# Reshaping a minibinder against a Bacillota DUF3168 protein

The target was a DUF3168 domain-containing protein from Bacillota: MKNVDSLLKAELEKLGVPVERLKYGGKAACFIVYQLVVGRDTFFSDDEEGAQEFTYQVHVYSKTDYIDILQRLKTALKAAGFYAITIDAETYEQDTGYYHVPVEIKYMEV

The starting binder had 64 residues: MSDEEKAEYLLRRFRYYYRKYRDEGPSNSQLYAAFHETAEDLGFEDQRVVLGMFRFFKRLLAAQ

Modelled complex:
Amino acid sequence: MKNVDSLLKAELEKLGVPVERLKYGGKAACFIVYQLVVGRDTFFSDDEEGAQEFTYQVHVYSKTDYIDILQRLKTALKAAGFYAITIDAETYEQDTGYYHVPVEIKYMEV
Amino acid sequence: MSDEEKAEYLLRRFRYYYRKYRDEGPSNSQLYAAFHETAEDLGFEDQRVVLGMFRFFKRLLAAQ
Repeated sequence: MKNVDSLLKAELEKLGVPVERLKYGGKAACFIVYQLVVGRDTFFSDDEEGAQEFTYQVHVYSKTDYIDILQRLKTALKAAGFYAITIDAETYEQDTGYYHVPVEIKYMEV
Repeated sequence: MSDEEKAEYLLRRFRYYYRKYRDEGPSNSQLYAAFHETAEDLGFEDQRVVLGMFRFFKRLLAAQ
């Protein structure tokens, strides 16, 4: 878990915007927040060692066009070993003026 | 494509990546991610099945 969390933060930071775990309190026009959703043990047989799958949500917030940063995010995370990268429904937050794009990702410690 | 043909394709594709990156040191997690993507494209969606195939193929290739 600590290794996956550190890997995710490091890869997201390469995108050139502020990246914070859980909460961002700044004013940047584009920033990323991430959080662990769940870690699950995965087994194939009664006598095999387990593997652990982590699911994260990565939230892209932007006041401007975000298509480029989403593509760069997807490419970087695939290369780092994340899979099942799913871009969820885009929304607009009237209160803050940000577009919000939730992205679900998975990582297998195996 | 039959399940047998899909499994053969998956093994062939995985062997290519396994040998290509053996000396460069990709993590098991990076190998699994590439394997998972290919398996999903072929229609294998059960996580237990995909991880089992991954471990079986990896053992098979390590024995060569």

The site spanned the target's helical Lys78 and Ala79, loop residues including Phe44, Glu48, Gly81, Tyr83 and Val110, and strand residues Glu53, Tyr107 and Met108. The binder met it with its second and third helices. All structures and effects described here came from computational prediction, not from measurement.

Each variant was built on, and compared with, the best design so far, called the template. All replacements were in the binder.

## Variant 1

Changing tyrosine 32 to phenylalanine and glutamine 47 to valine made predicted binding stronger. In helix 2, Phe32 packed on the target's Tyr83 and Met108 as tyrosine had, so the hydroxyl appeared dispensable. In helix 3, Gln47 had hydrogen-bonded to target Glu53 and packed on Met108, whereas Val47 only grazed them. New contacts may have compensated: binder Arg48 reached target Phe43, Leu51 reached Met108, and Arg55 bonded to the Phe43 backbone. This variant became the template.

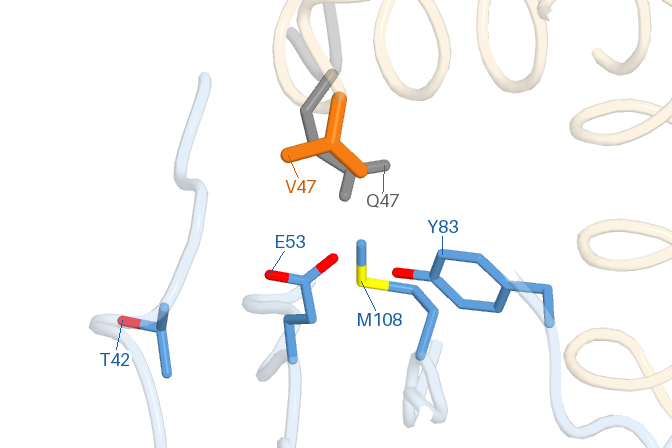
Glutamine 47 to valine near target Glu53, Tyr83 and Met108, with the old side chain gray, the new one orange and target residues blue. Dashes in these pictures mark polar contacts in a single prediction; some don't hold up in repeat predictions, and the text doesn't count them.

## Variant 2

Arginine 12 to glutamate, alanine 33 to glycine and leucine 42 to phenylalanine were together predicted to diminish binding. Only position 33 touched the target, and losing its methyl group loosened the packing on Gly81. Binder Arg48 and Leu51 also lost their packing on target Phe43, which may have outweighed a new salt bridge from Arg55 to target Glu49. The template was kept.

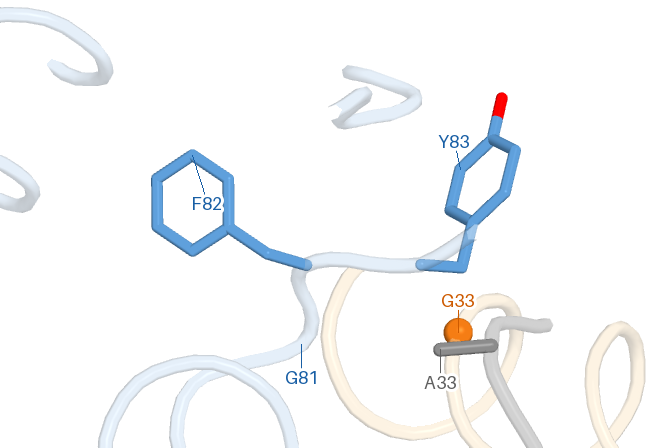
Alanine 33 to glycine beside target Gly81 and Tyr83.

## Variant 3

With aspartate 23 to alanine, histidine 36 to arginine and valine 47 back to glutamine, predicted binding was far weaker. No reliable complex emerged. Asp23 had lain off the interface and Gln47 had been tolerated originally, so suspicion fell on position 36, where a flexible arginine displaced a ring packed against target Tyr83.

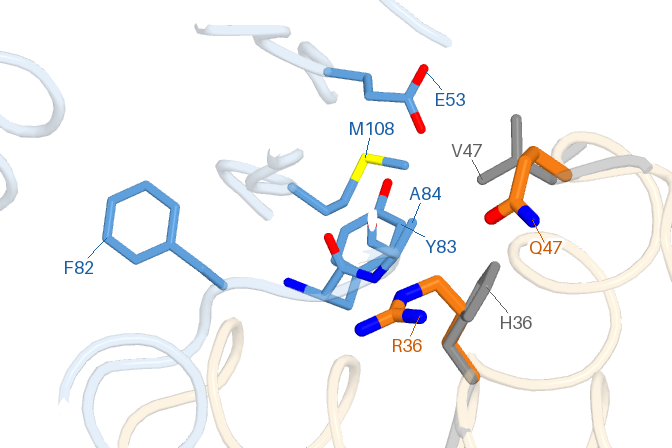
Histidine 36 to arginine and valine 47 to glutamine, overlaid on the template's pose near target Glu53, Tyr83 and Met108.

## Variant 4

Replacing leucine 51 and arginine 55 with glutamine gave a variant inferior by the score. Gln51 still packed on target Met108 but no longer on Phe43. Arg55 had formed a salt bridge with target Glu48 and bonded to the backbones of Phe43 and Glu49; the shorter, neutral Gln55 merely brushed Val110. Helix 3 had apparently lost both nonpolar and electrostatic support.

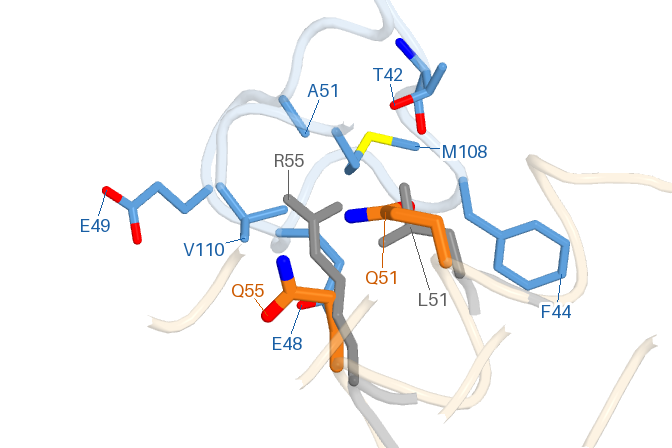
Leucine 51 and arginine 55 to glutamine near target Glu48, Glu49, Met108 and Val110.

## Variant 5

Predicted binding became much weaker with phenylalanine 32 to leucine, glutamate 37 to aspartate and arginine 55 to isoleucine. The binder could not be placed with confidence. The replacements removed the ring facing target Tyr83 and Met108, shortened the acid paired with Lys78, and eliminated the charge paired with Glu48. Their effects could not be separated.

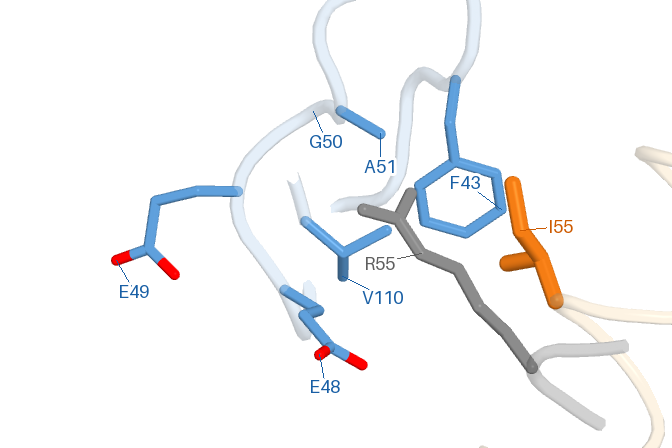
Arginine 55 to isoleucine near target Phe43, Glu48 and Glu49.

## Variant 6

Asparagine 28 to leucine, arginine 48 to proline, leucine 51 to glutamate and arginine 59 to threonine were predicted to diminish binding greatly. The docking became uncertain. Asn28 had rested on target Val110, while Arg59 had been marginal. Proline, lacking a backbone NH, could have disturbed helix 3, and Glu51 put a charge where leucine had covered the target's nonpolar Phe43 and Met108.

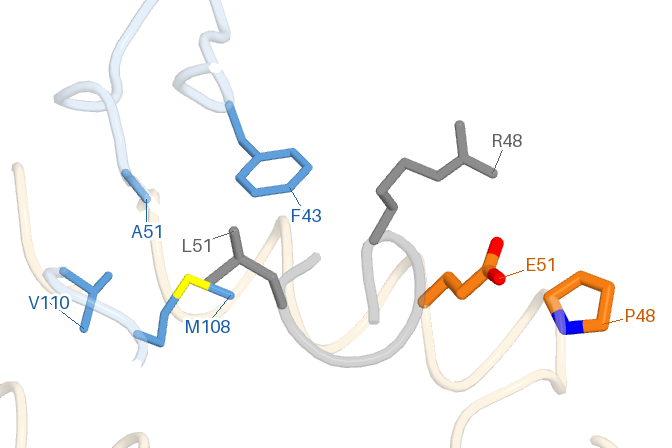
Leucine 51 to glutamate and arginine 48 to proline, overlaid on the template's pose near target Phe43 and Met108.

## Variant 7

The combination of tyrosine 9 to arginine, alanine 33 to glycine, glutamate 37 to aspartate and glycine 52 to alanine was predicted to boost binding. Asp37 traded the salt bridge with target Lys78 for packing on Tyr83 and a hydrogen bond to the Ala84 backbone. Gly33 only skimmed target Gly81 and Tyr83. Binder Ser29 gained a bond to the Val110 backbone, although Leu51 lost its packing on Phe43 and Met108.

Smaller side chains may have let helix 2 sit closer, and Ala52, which like Arg9 made no steady contact, may have stabilized helix 3. Gly33 and Asp37 had each appeared in an inferior variant, so context evidently mattered. All four replacements entered the template.

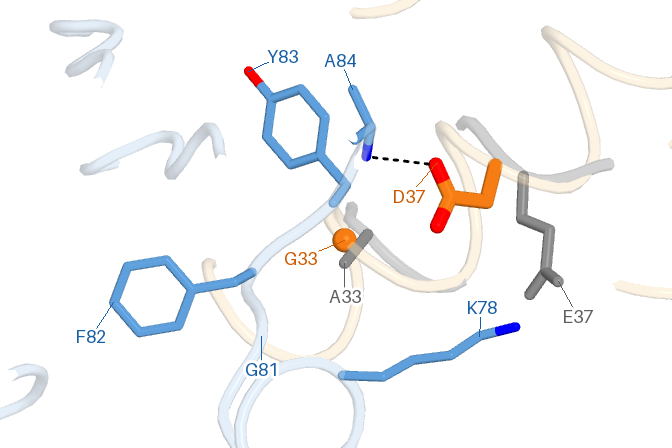
Glutamate 37 to aspartate and alanine 33 to glycine near target Lys78, Gly81, Tyr83 and Ala84.

## Variant 8

Phenylalanine 32 to methionine with arginine 48 to glutamine was far inferior by the score, yielding no dependable pose. Methionine is nonpolar but offers no flat face to target Tyr83 and Met108, and glutamine has less reach than the arginine that had lain against Phe43. Either loss could have been responsible.

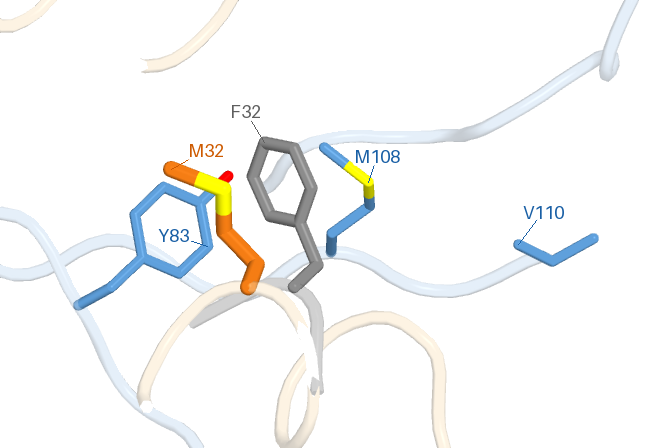
Phenylalanine 32 to methionine beside target Tyr83, Met108 and Val110.

## Variant 9

When phenylalanine 32 to tyrosine accompanied arginine 55 to glutamate, predicted binding was far weaker. The complex was no longer well defined. Tyr32 had fitted in the starting design, making the charge reversal the likelier cause: an acid took the place of the salt-bridge partner of target Glu48, next to Glu49.

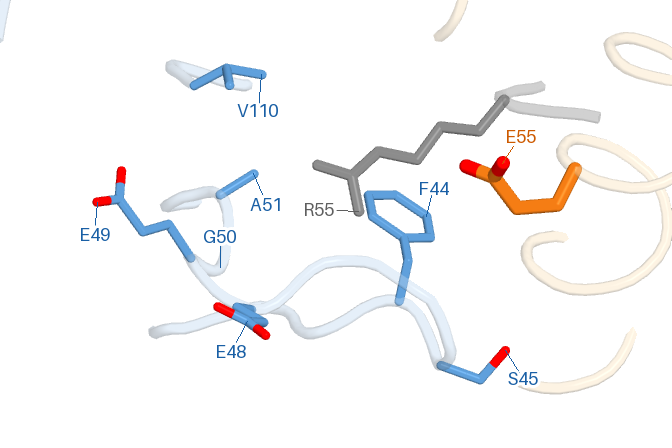
Arginine 55 to glutamate near target Glu48 and Glu49.

## Variant 10

Asparagine 28 to glutamine, glutamine 30 to methionine, phenylalanine 32 to leucine and arginine 55 to glycine sharply diminished predicted binding. No convincing arrangement was found. Besides lengthening the residue against target Val110, these replacements removed the amide bonded to the Ala79 backbone, the ring on Tyr83 and the charge facing Glu48, probably weakening both binding helices.

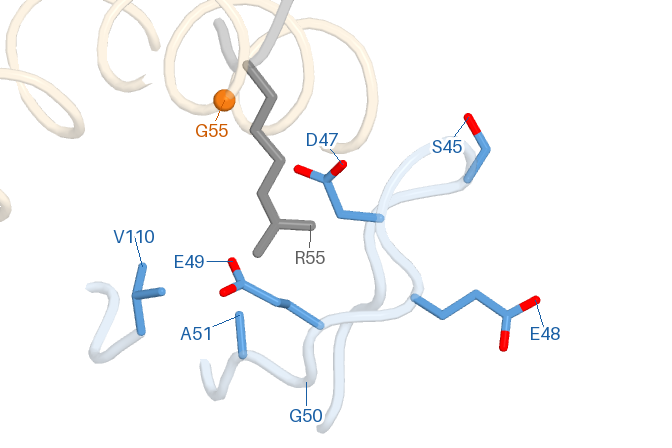
Arginine 55 to glycine near target Asp47, Glu48 and Glu49.

## Variant 11

A variant carrying phenylalanine 32 to tryptophan, histidine 36 to asparagine, leucine 51 to phenylalanine and arginine 55 to leucine was greatly inferior by the score. Its placement was unreliable. The larger rings at 32 and 51 may have crowded the interface, while Asn36 offered target Tyr83 no ring and Leu55 could not form a salt bridge with Glu48.

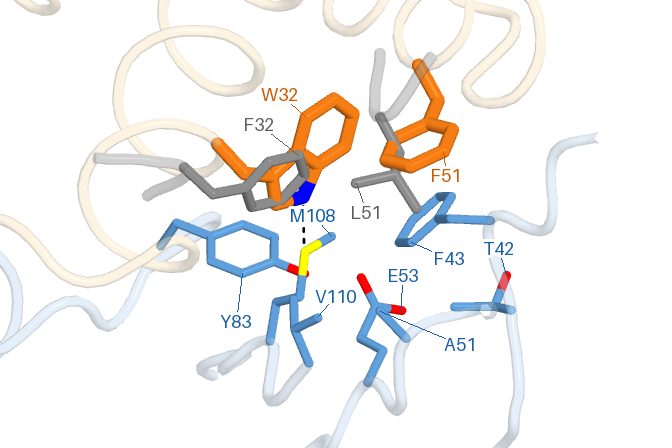
Phenylalanine 32 to tryptophan and leucine 51 to phenylalanine near target Thr42, Tyr83 and Met108.

## Variant 12

Serine 29 to histidine, phenylalanine 32 to tryptophan, aspartate 37 to glutamate and arginine 48 to histidine left predicted binding much weaker. Again the pose was unresolved. Ser29 had nestled against target Tyr107 and bonded to the backbones of Met108 and Val110, a close fit that histidine probably could not reproduce. The other replacements altered residues packed on target Tyr83 and Phe43, so the cause remained ambiguous.

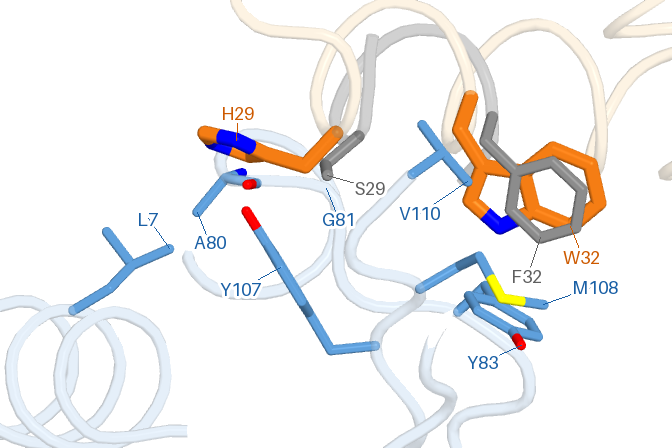
Serine 29 to histidine and phenylalanine 32 to tryptophan near target Tyr83, Tyr107 and Met108.

## Variant 13

Changing phenylalanine 32 to lysine, glycine 33 to methionine and aspartate 37 to phenylalanine was predicted to diminish binding severely. No trustworthy complex formed. Lys32 brought charge to the target's Tyr83 and Met108 patch, Met33 added bulk near Gly81, and Phe37 lacked the carboxylate suited to bonding with the Ala84 backbone.

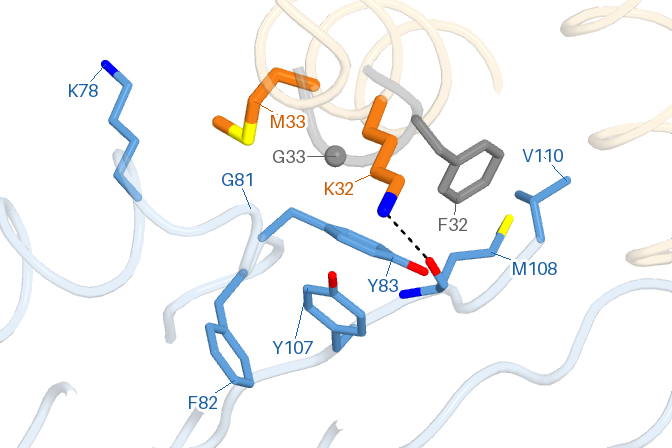
Phenylalanine 32 to lysine and glycine 33 to methionine near target Gly81, Tyr83 and Met108.

## Variant 14

Lysine 6 to arginine, tyrosine 16 to glutamate and proline 26 to alanine produced a design superior by the score. These positions, two in helix 1 and one in the following loop, made no steady target contact before or after, so the contacts did not explain the gain. An effect on the binder's own fold was possible. This became the template.

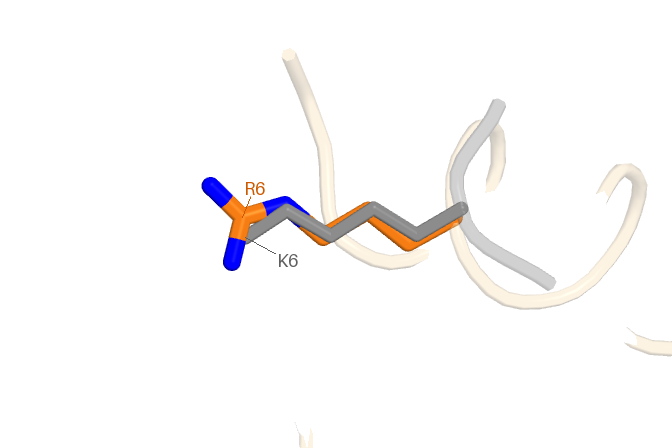
Lysine 6 to arginine, with no target residue close enough to draw.

## Variant 15

Predicted binding was weaker after glutamine 30 to arginine, histidine 36 to phenylalanine, aspartate 37 to glutamate and valine 47 to glutamate. Arg30 preserved the bond to the target's Ala79 backbone, and Phe36 still packed on Tyr83. Glu37 kept the Ala84 bond but lost its Tyr83 packing. Glu47 gained a salt bridge with target Lys106 yet lay close to Glu53, where repulsion may have offset the benefit.

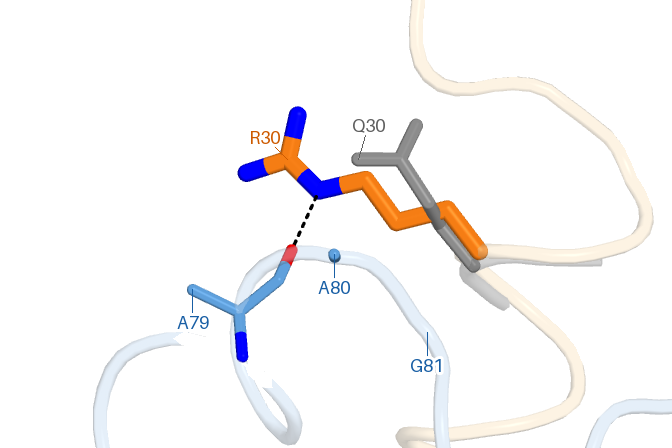
Glutamine 30 to arginine beside target Ala79, Ala80 and Gly81.

## Variant 16

Serine 29 to glycine together with glycine 33 to aspartate was far inferior by the score. The binder found no secure position. Gly29 had no hydroxyl to offer the target backbone at Met108 and Val110, while Asp33 pushed a charged side chain toward Gly81 and Tyr83, where room was probably scarce.

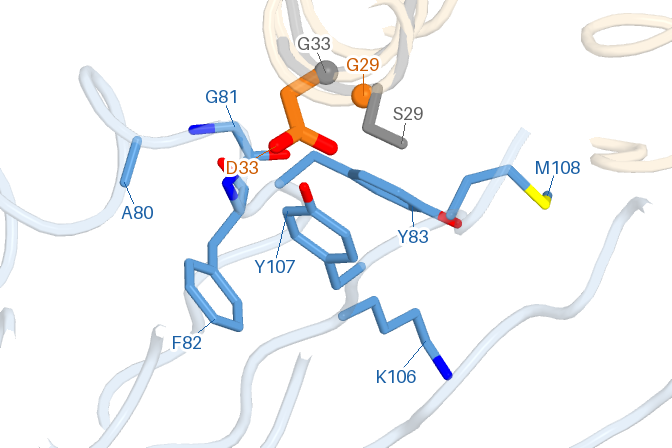
Serine 29 to glycine and glycine 33 to aspartate, overlaid on the template's pose near target Gly81, Tyr83 and Met108.

## Variant 17

Glycine 33 to arginine, valine 47 to glutamate and methionine 53 to phenylalanine were predicted to diminish binding greatly. Arg33 packed on target Gly81 and Tyr83 and bonded to the Lys78 backbone, but approached that lysine's positive charge. Glu47 again sat between target Lys106 and Glu53, and Phe53 stayed off the interface.

Binder Asp37 lost its contacts with Tyr83 and Ala84, and Ser29 exchanged its Val110 bond for one to Tyr107. The bulky arginine had plausibly gained contacts at its neighbors' expense.

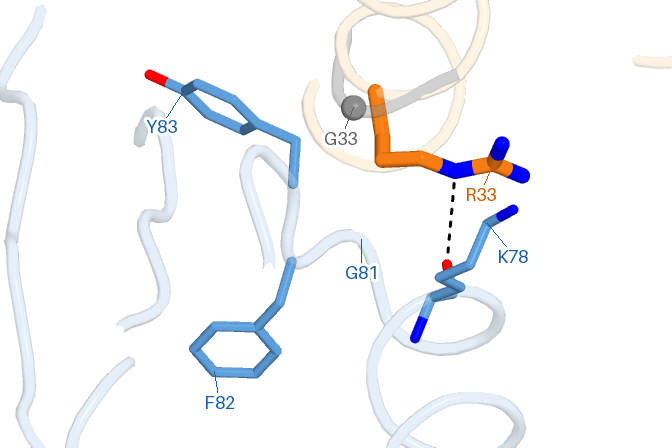
Glycine 33 to arginine against target Lys78, Gly81 and Tyr83.

## Variant 18

With glycine 33 to leucine and leucine 51 to methionine, predicted binding was far weaker. No credible pose remained. Methionine was a conservative substitute for the leucine on target Thr42, so crowding by Leu33 near Gly81 seemed the likelier explanation, though neither was tested alone.

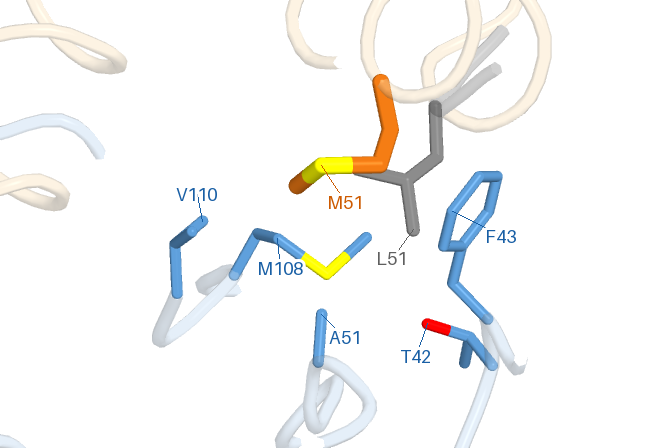
Leucine 51 to methionine near target Thr42, Phe43 and Met108.

## Variant 19

Aspartate 37 to isoleucine, phenylalanine 54 to leucine and arginine 55 to leucine made the design much inferior by the score. Ile37 packed on target Lys78 and Tyr83 but no longer bonded to Ala84. Leu54 lost a faint contact with target Val110, and Leu55 lost the Glu48 salt bridge. The binder shifted, its Glu40 taking over the Ala84 bond while Gln30 let go of Ala79. Nonpolar packing apparently could not substitute for the polar anchors.

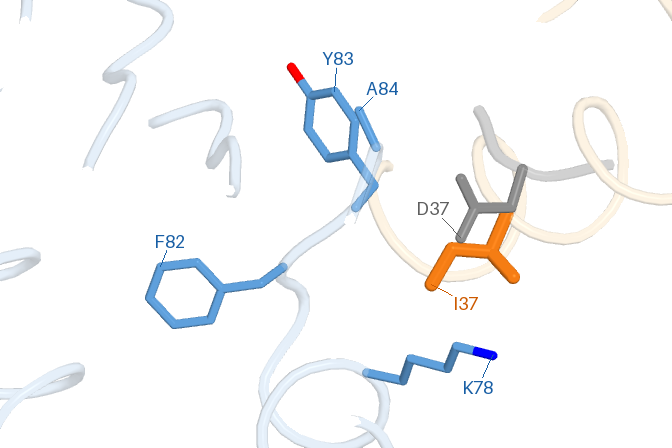
Aspartate 37 to isoleucine near target Lys78, Tyr83 and Ala84.

## The final design and what the target favored

Variant 14 was the best design, carrying the replacements from variants 1, 7 and 14. Its modeled interface was confident, and its predicted binding was far stronger than that of the starting design.

Its sequence was: MSDEERAERLLRRFREYYRKYRDEGASNSQLFGAFHDTAEDLGFEDVRVVLAMFRFFKRLLAAQ

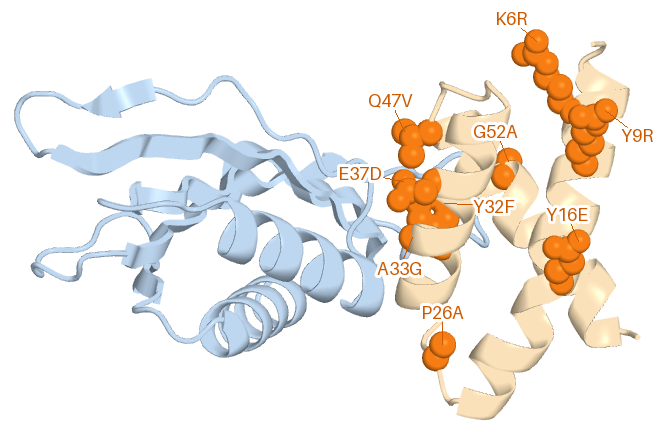
The final complex, with the target pale blue, the binder pale orange and side chains that differ from the start as orange spheres.

Because replacements always came in groups, the preferences at individual positions were inferences. On helix 2, the predictions favored phenylalanine at 32 against target Tyr83 and Met108, a ring such as histidine at 36, and very little bulk at 33. Small polar residues suited the target's backbone, with Ser29 bonding to Met108 and Val110, and Asp37 to Ala84. Gln30 added a bond to Ala79, and Asn28 rested on Val110.

On helix 3, the predictions favored a positively charged Arg55 opposite target Glu48, a nonpolar Leu51 on Thr42, the long Arg48 against Phe44, and a small, neutral Val47 near Glu53. They disfavored variants with anything larger than alanine at 33, anything but phenylalanine at 32 once it was in place, loss of serine at 29, acid at 47 or 51, or loss of arginine at 48 or 55.